Q: How does an antibody grip a surface where small greasy side chains lie among histidines and glutamates, beside a glycine-rich loop that offers little but backbone? That is the problem posed by this DUF2188 domain-containing protein from Cupriavidus.

The target sequence: MPNIHVVPADNGWTVEHAGGGDGTTFPSQEEAVRAGTEQAKREKVELLVHGRDGQIQEPNSFGNDPRDIKG

The starting antibody Fv: VH: EVKLVESEGGLVQPGSSMKFSCTASGFTFRRFIMAWVRQVPGKGLEWVANIDPNGSYIDYLDSLKSRFIISRDNAKNILYLQMSSLKSEDTATYYCARAIPRRGGDYWGQGTTLTVSS VL: DIVMTQSQKFMSTSVGDRVSVTCKASQNIKKRLAWYQQKPGQSPKALIYSASTRFSGVPDRFTGSGSGTDFTLTINNVQSEDLAYFCQQYFKSPVTFGGGTKLEIK

Modelled complex:
């Protein structure tokens, strides 16, 4: 199964598989990350959350990132 | 400054194996998707493979999947392409590229040329 | 696979001209399209992503437009170093490139 990517978009944040052809856009990064985490858990793949500068967060850093906690 | 440097190319016979390396500097290598793209003389650009930052997911051009292996060493900041059972159609300039997901390759190496000829 | 077609392989132009390079996708790729420039003896350089967004440091004389299947790169004030242009889709794996359009500067 392809990994799940959370990618910035013009009007929010998109959750999509590596390889493309799909994607769901959420109004905020928090919502996209929550949906992406659920999907990655179900599919037993990694979640990669992208910064707007193109850097990808560490696969584990998401669970420890203060931004992952509902604010 | 982002810099990508491919290892030296070569001339090999059909059926041979070859391994390219690409040394990265000027950015946090382990946080980026990396790719190999080749430019076939007279045919243009062809995507070969990409590899996620942690190496857990790899995507190949289907026609190359059985003969080419992409890998990375995040401790040394090196991207690799192992090529086996080489054919004349593998003759190309091979580029190491840093990929921004859904934006393409934002930085490319200078390229390294493989010639597969009897 | 999604086929990217650049129907004009060569275009004659002069320094200072405005030219348009076209690219057609074999299916709807929304705006998941990038443009690259390649000068002789050099590797490709990224110009445009998302059909119309310039990469950082790319001059505003490069303008991208289109969505769906028909895309255009417009180059204002053509310079002597403007030689070859490729489109690329990243809507769906495998990533595929157009065959390229080479400017012949007079």
């Amino acid at each position: 199964m392809p990994n799940i990517h959370v990618v910035p978009a013009d009007n929010g944040w998109t959750v999509e598989h590596a390889g493309g052809g799909d994607g769901t856009t959420f109004p905020s990064q928090e919502e996209a990350v929550r949906a992406g985490t659920e999907q990655a858990k179900r599919e037993k793949v990694e979640l990669l959350v992208h910064g707007r500068d193109g850097q990808i967060q560490e696969p584990n850093s998401f669970g420890n990132d203060p931004r992952d906690i509902k604010g | 400054e982002v810099k990508l440097v491919e290892s030296e190319g070569g001339l090999v016979q059909p059926g041979s194996s070859m391994k390219f390396s690409c040394t990265a500097s000027g950015f946090t290598f382990r946080r980026f998707i990396m790719a190999w793209v080749r430019q076939v003389p007279g045919k243009g650009l062809e995507w070969v493979a990409n590899i996620d930052p942690n190496g857990s997911y790899i995507d190949y051009l289907d026609s190359l999947k059985s003969r080419f292996i992409i890998s990375r060493d995040n401790a040394k900041n090196i991207l690799y392409l192992q090529m086996s059972s080489l054919k004349s159609e593998d003759t190309a300039t091979y580029y190491c590229a840093r990929a921004i997901p859904r934006r393409g390759g934002d930085y490319w190496g200078q390229g390294t040329t493989l010639t597969v000829s009897s | 696979d999604i086929v990217m077609t650049q129907s004009q392989k060569f275009m004659s132009t002069s320094v200072g001209d405005r030219v348009s390079v076209t690219c057609k996708a074999s299916q709807n790729i929304k705006k998941r399209l990038a443009w690259y420039q390649q000068k002789p003896g050099q590797s490709p350089k990224a110009l445009i992503y998302s059909a119309s967004t310039r990469f950082s440091g790319v001059p505003d004389r490069f303008t991208g437009s289109g969505s769906g299947t028909d895309f255009t790169l417009t180059i204002n004030n053509v310079q002597s170093e403007d030689l070859a242009y490729f489109c690329q889709q990243y809507f769906k794996s495998p990533v595929t490139f157009g065959g390229g359009t080479k400017l012949e500067i007079k």

A: It has to match shape, charge and hydrogen bonding together. All structures and outcomes here are computed by a prediction model, not measured. H: and L: mark the antibody's heavy and light chains, each numbered sequentially, and residues without a prefix are the target's.

Q: The starting design is the current lead. In CDR-H2, H:Tyr57 rests against Pro2 and Ala18, while in CDR-L3, L:Ser93 lies on Gly19 and shares a backbone hydrogen bond with it. What does H:Y57I + L:S93R do?

A: This variant scores far below the current lead. The model cannot place it reliably, so its contacts are unknown. Losing a broad ring or crowding the glycine loop could each be responsible.

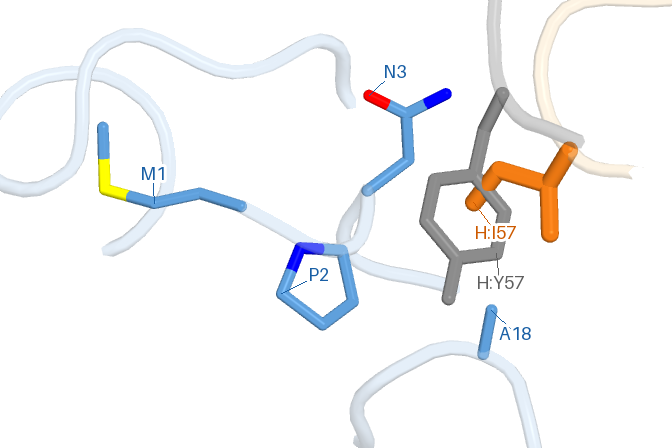
H:Y57I near the target's Met1, Pro2, Asn3 and Ala18, with the old side chain gray, the new one orange and target residues blue. These views use one predicted model apiece and draw its polar contacts as dashes; the description keeps to bonds found in a majority of the models.

Q: H:Ile33 in CDR-H1 only grazes His5 and Ile56, and H:Asp59 in CDR-H2 brushes Gly19. What about H:I33T + H:D59Y?

A: The pair is predicted to diminish binding. Neither new residue keeps a lasting contact, and H:Asp52 loses its hydrogen bond to Asn3. One or both original residues may help position their neighbors.

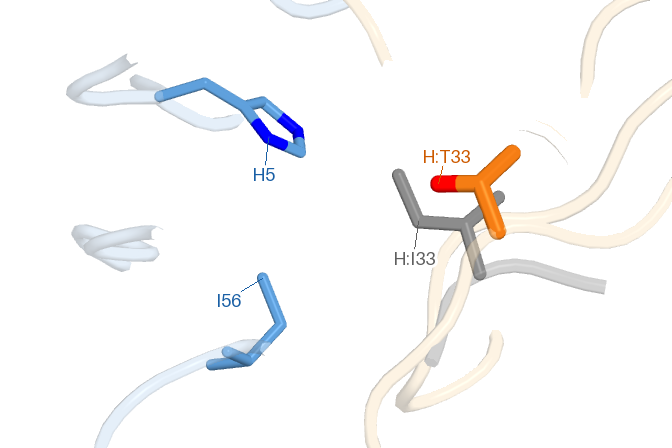
H:I33T with the target's His5 and Ile56.

Q: H:Arg31 in CDR-H1 leans on Gln55 and bonds backbone to backbone with Ile56. H:Arg102 in CDR-H3 touches Val7 and forms a salt bridge with Glu16. How does H:R31T + H:R102H fare?

A: It scores level with the current lead, which stays. H:Thr31 keeps the old contacts and adds a hydrogen bond to Gln55. H:His102 exchanges its partners for Pro8 and the Arg52 backbone, and H:Ser56 gains a bond to Glu46. Gains and losses may cancel.

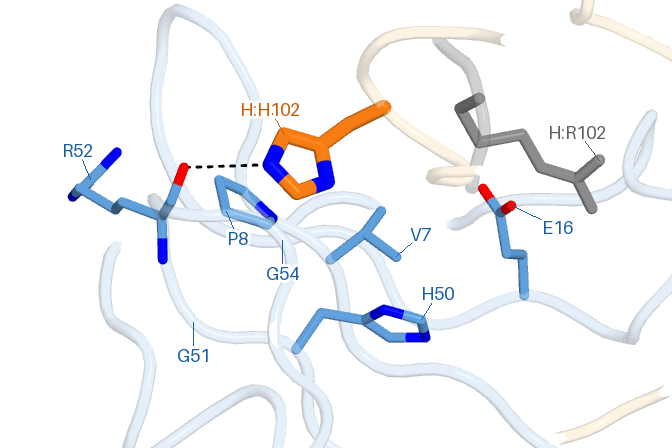
H:R102H among the target's Val7, Pro8, Glu16, His50 and Arg52.

Q: And H:R31Q alone, at that same contact with Gln55 and Ile56?

A: The variant is less likely to bind, by the model. Glutamine retains both the packing and the backbone bond, so the contacts do not explain the drop.

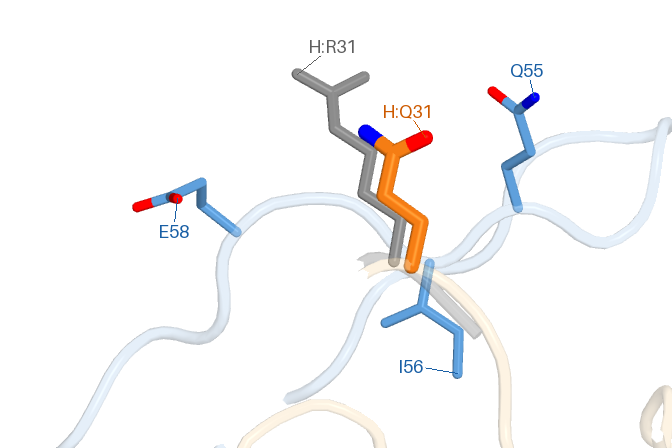
H:R31Q beside the target's Gln55, Ile56 and Glu58.

Q: H:Asp52 in CDR-H2 hydrogen-bonds to Asn3 and touches Leu48. The backbone of L:Phe91 in CDR-L3 pairs with that of Gly21. What follows from H:D52K + L:F91D?

A: A large reduction in affinity is expected, and no dependable binding arrangement emerges. Lysine cannot accept hydrogen bonds as aspartate does, and a charge replacing the phenyl ring could unsettle CDR-L3. Either might suffice.

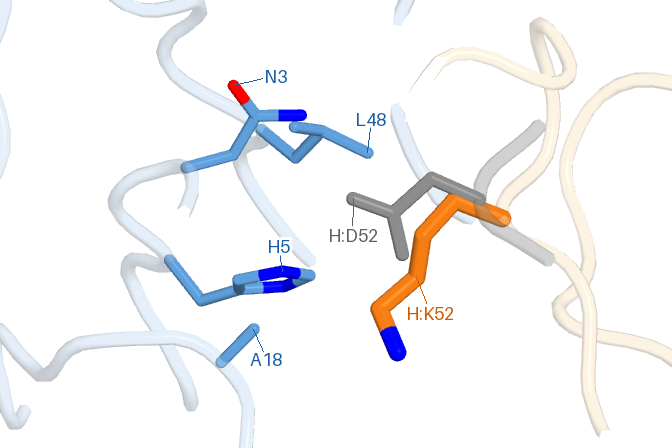
H:D52K near the target's Asn3, His5, Ala18 and Leu48.

Q: L:Ile29 in CDR-L1 makes no persistent contact with the target. What happens with L:I29V?

A: It scores above the starting design and becomes the current lead. Valine also stays clear of the target, but H:Arg102 gives up its Glu16 salt bridge and settles against Pro8. The effect is presumably indirect, perhaps a small change in how the loops sit.

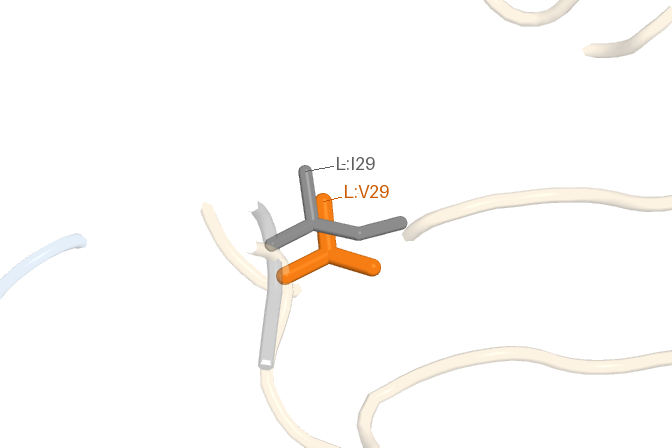
L:I29V, with no target residue near enough to be drawn.

Q: H:Arg30 in CDR-H1 forms a salt bridge with Glu58, and H:Tyr57 covers Pro2 and Ala18. What of H:R30L + H:Y57N?

A: Binding is predicted to diminish. H:Leu30 finds no stable partner. H:Asn57 touches Pro2 and hydrogen-bonds to both the side chain and backbone of Asn3, but leaves Ala18, while H:Arg102 gains a bond to the Pro8 backbone. The new bonds apparently cannot repay the loss of the ring, the salt bridge or both.

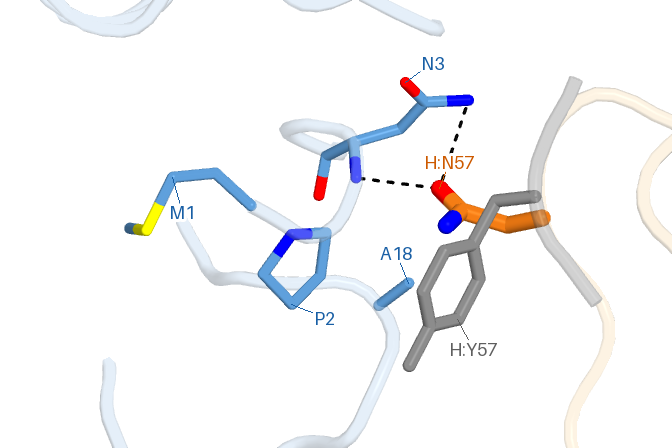
H:Y57N with the target's Met1, Pro2, Asn3 and Ala18.

Q: H:R30L + H:P53I also changes the partner of Glu58, along with a CDR-H2 proline that sits against Ile56. How does it compare?

A: Expected affinity is essentially unchanged, so the current lead stands. The salt bridge goes, as does a bond from H:Asp52 to His5, but H:Ile53 reaches both Leu48 and Ile56, and H:Ile33 closes on Ile56. Either the added hydrophobic packing compensates or the bridge is worth little.

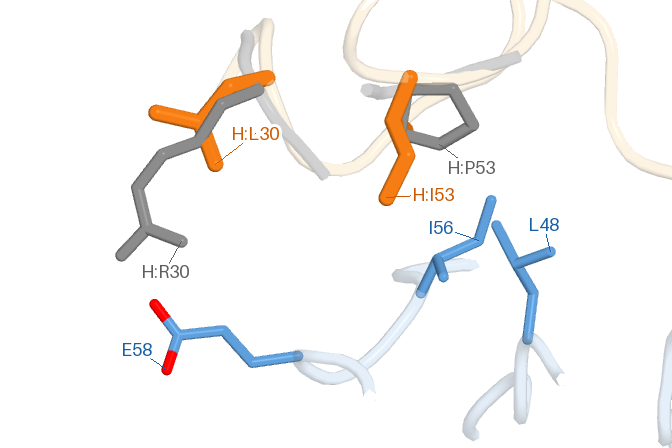
H:P53I and H:R30L with the target's Leu48, Ile56 and Glu58.

Q: H:Phe32 in CDR-H1 lies across Gly54 and Gln55. What does H:F32M do?

A: By the model, it makes binding less likely. Methionine keeps Gln55 but loses Gly54. Despite new contacts from H:Ile33 and H:Arg102, H:Arg31 slips off Gln55, H:Asp52 off His5 and H:Pro101 off Val7. A flat ring probably covers exposed glycine backbone better than a flexible chain does.

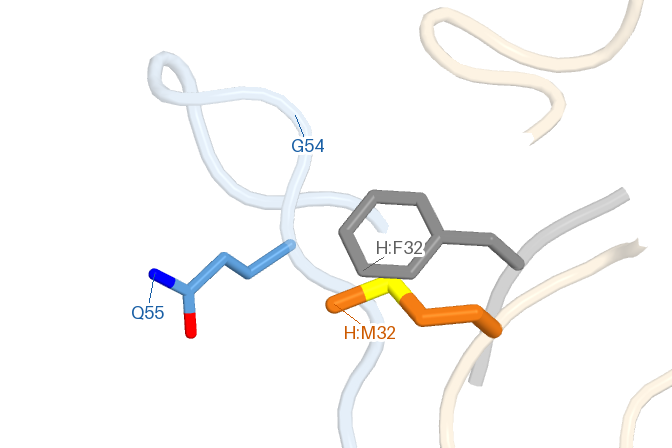
H:F32M next to the target's Gly54 and Gln55.

Q: L:Lys92 in CDR-L3 rests on Gly21. What is the outcome of L:K92S?

A: It scores far below the current lead. Serine merely skims Gly19, and neighboring L:Ser93 loses its packing and backbone bond there. H:Arg102 also swings from Pro8 back to Glu16. The long side chain seems to help hold CDR-L3 against the glycine loop.

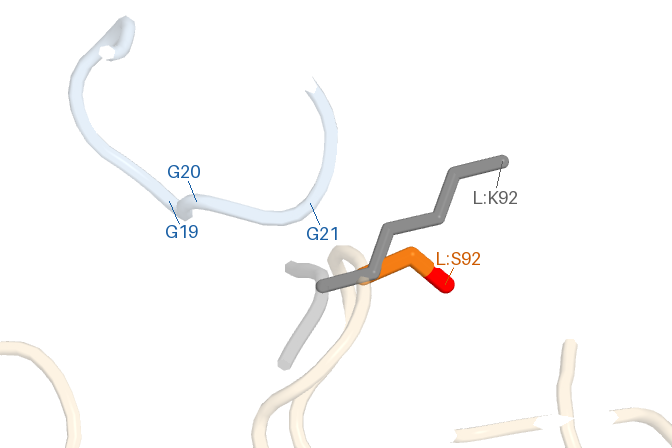
L:K92S by the target's Gly19, Gly20 and Gly21.

Q: In the current lead, H:Asp52 bonds to Asn3 and His5 and touches Leu48, with L:Lys92 on Gly21. What about H:D52E + L:K92R?

A: This variant is expected to enhance affinity and takes over as the current lead. H:Glu52 keeps the aspartate's contacts and also packs against His5, L:Arg92 stays on Gly21, and H:Thr28 gains a hydrogen bond to Gln55. Both mutations preserve charge while adding reach, which may improve the fit, though their shares cannot be separated.

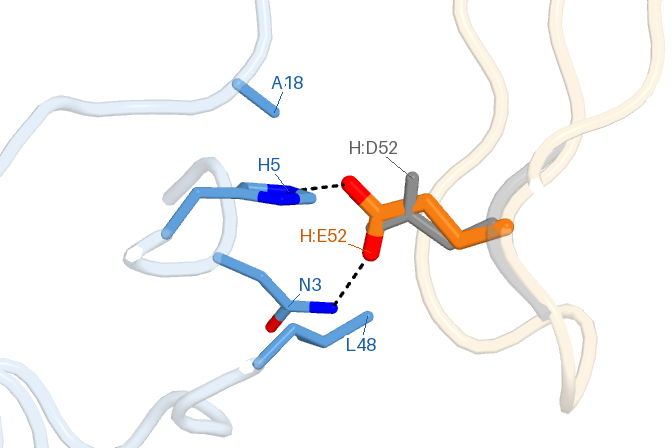
H:D52E among the target's Asn3, His5, Ala18 and Leu48.

Q: L:Arg32 in CDR-L1 makes a salt bridge with Glu16. How does L:R32S fare?

A: The model rates it less likely to bind. Serine makes no lasting contact. H:Arg102 leaves Pro8 to pair with Glu16, and H:Arg103 comes away from Asp53. The substitute bridge may come at the cost of CDR-H3's other contacts.

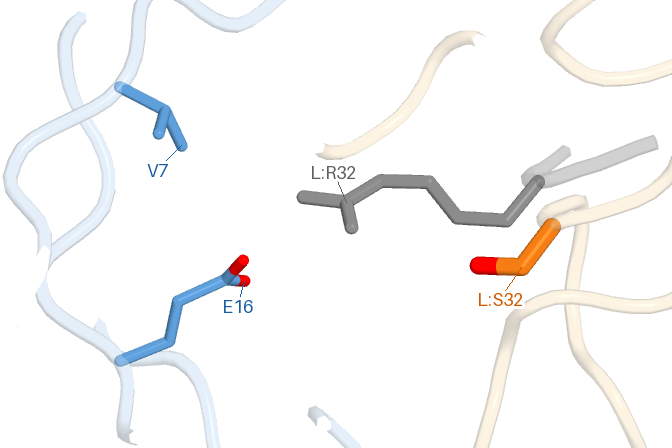
L:R32S with the target's Val7 and Glu16.

Q: With H:Arg30 paired to Glu58 and H:Phe32 over Gly54 and Gln55, what does H:R30K + H:F32N give?

A: It scores below the current lead. Lysine keeps the charge but not the bridge. H:Asn32 touches and hydrogen-bonds to Gln55 but leaves Gly54 uncovered, while H:Thr28 and H:Arg31 lose Gln55 and H:Glu52 loses Leu48. This resembles the methionine result and suggests the ring matters, although the lysine may contribute.

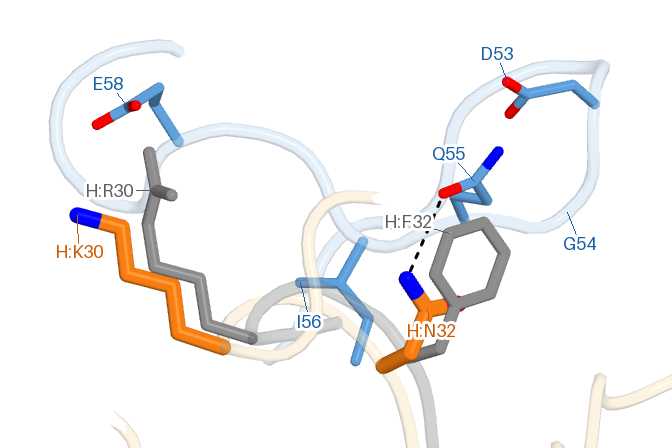
H:F32N and H:R30K along the target's Gly54, Gln55, Ile56 and Glu58.

Q: What if L:Arg32, the partner of Glu16, is changed by L:R32H?

A: That is expected to reduce affinity. Histidine does not engage the target, CDR-H3 rearranges as it does with serine, and H:Asn54 loses a bond to Glu46. Both replacements are shorter than arginine and largely uncharged, so length and positive charge probably matter here.

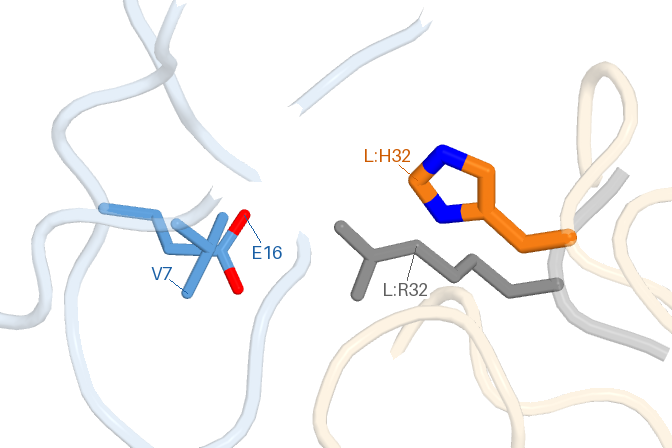
L:R32H near the target's Val7 and Glu16.

Q: H:Arg102 now lies along Pro8 and Ala9, bonding to the Pro8 backbone and forming a salt bridge with Asp10. H:Gly105, also in CDR-H3, has no regular target contact. What does H:R102T + H:G105H do?

A: The pair is predicted to boost binding and becomes the current lead. H:Thr102 simply packs against Val7, H:His105 stays off the target, and H:Arg103 loses its packing with Asp53. The contacts do not readily explain the gain. A compact threonine may suit Val7 better than an arginine that keeps switching partners, or histidine may stiffen the loop.

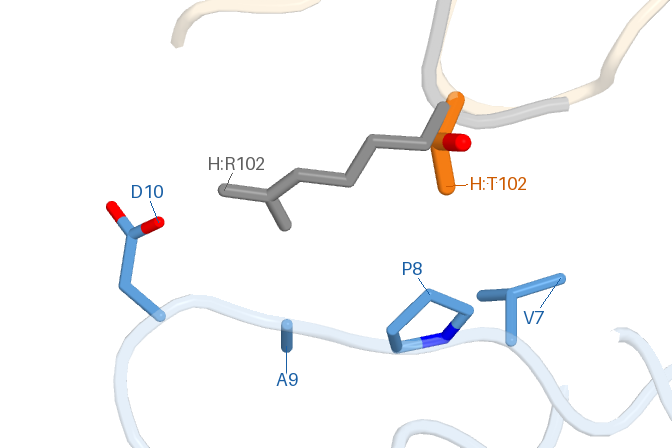
H:R102T beside the target's Val7, Pro8, Ala9 and Asp10.

Q: Which design is best overall?

A: The one carrying L:I29V + H:D52E + L:K92R + H:R102T + H:G105H. It scores far above the start, and its interface is predicted with confidence.

Its sequence: VH: EVKLVESEGGLVQPGSSMKFSCTASGFTFRRFIMAWVRQVPGKGLEWVANIEPNGSYIDYLDSLKSRFIISRDNAKNILYLQMSSLKSEDTATYYCARAIPTRGHDYWGQGTTLTVSS VL: DIVMTQSQKFMSTSVGDRVSVTCKASQNVKKRLAWYQQKPGQSPKALIYSASTRFSGVPDRFTGSGSGTDFTLTINNVQSEDLAYFCQQYFRSPVTFGGGTKLEIK

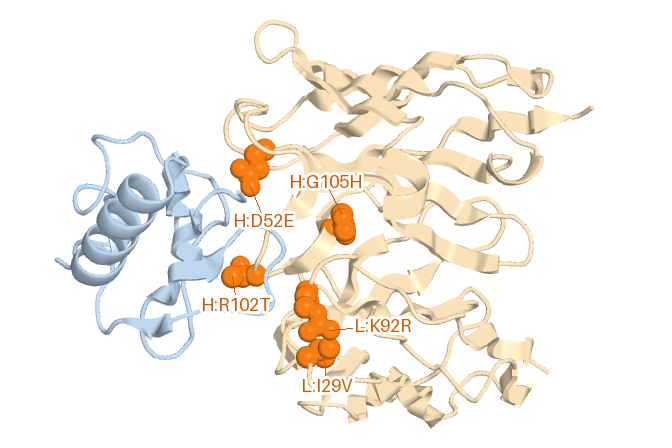
The whole final complex, with the target pale blue, the binder pale orange and side chains that differ from the start as orange spheres.

Q: What does this target want from a binder?

A: The predictions favor covering its exposed backbone. H:Phe32 supplies a flat ring over Gly54 and Gln55, while the backbone of H:Arg31 pairs with Ile56. At the glycine loop, L:Phe91 and L:Ser93 make backbone bonds to Gly21 and Gly19, with a long, basic side chain at L:92 between them.

They also favor well-placed charges: arginine at L:32 for Glu16, and an acid at H:52 for Asn3 and His5, with glutamate in the best design. The bridge from H:Arg30 to Glu58 appears more negotiable. Nonpolar contact comes from H:Tyr57 on Met1, Pro2 and Ala18, H:Pro53 on Leu48 and Ile56, and H:Pro101 and the compact H:Thr102 on Val7.

The model argues against serine at L:92, short replacements for L:Arg32, glutamine at H:31 and removing the ring at H:32. Replacing H:Tyr57 or reversing the charge at H:52 also looks risky, though both appear only in paired mutations. Extra hydrogen bonds alone do not ensure better predicted binding, and positions away from the target, such as L:29, deserve attention too.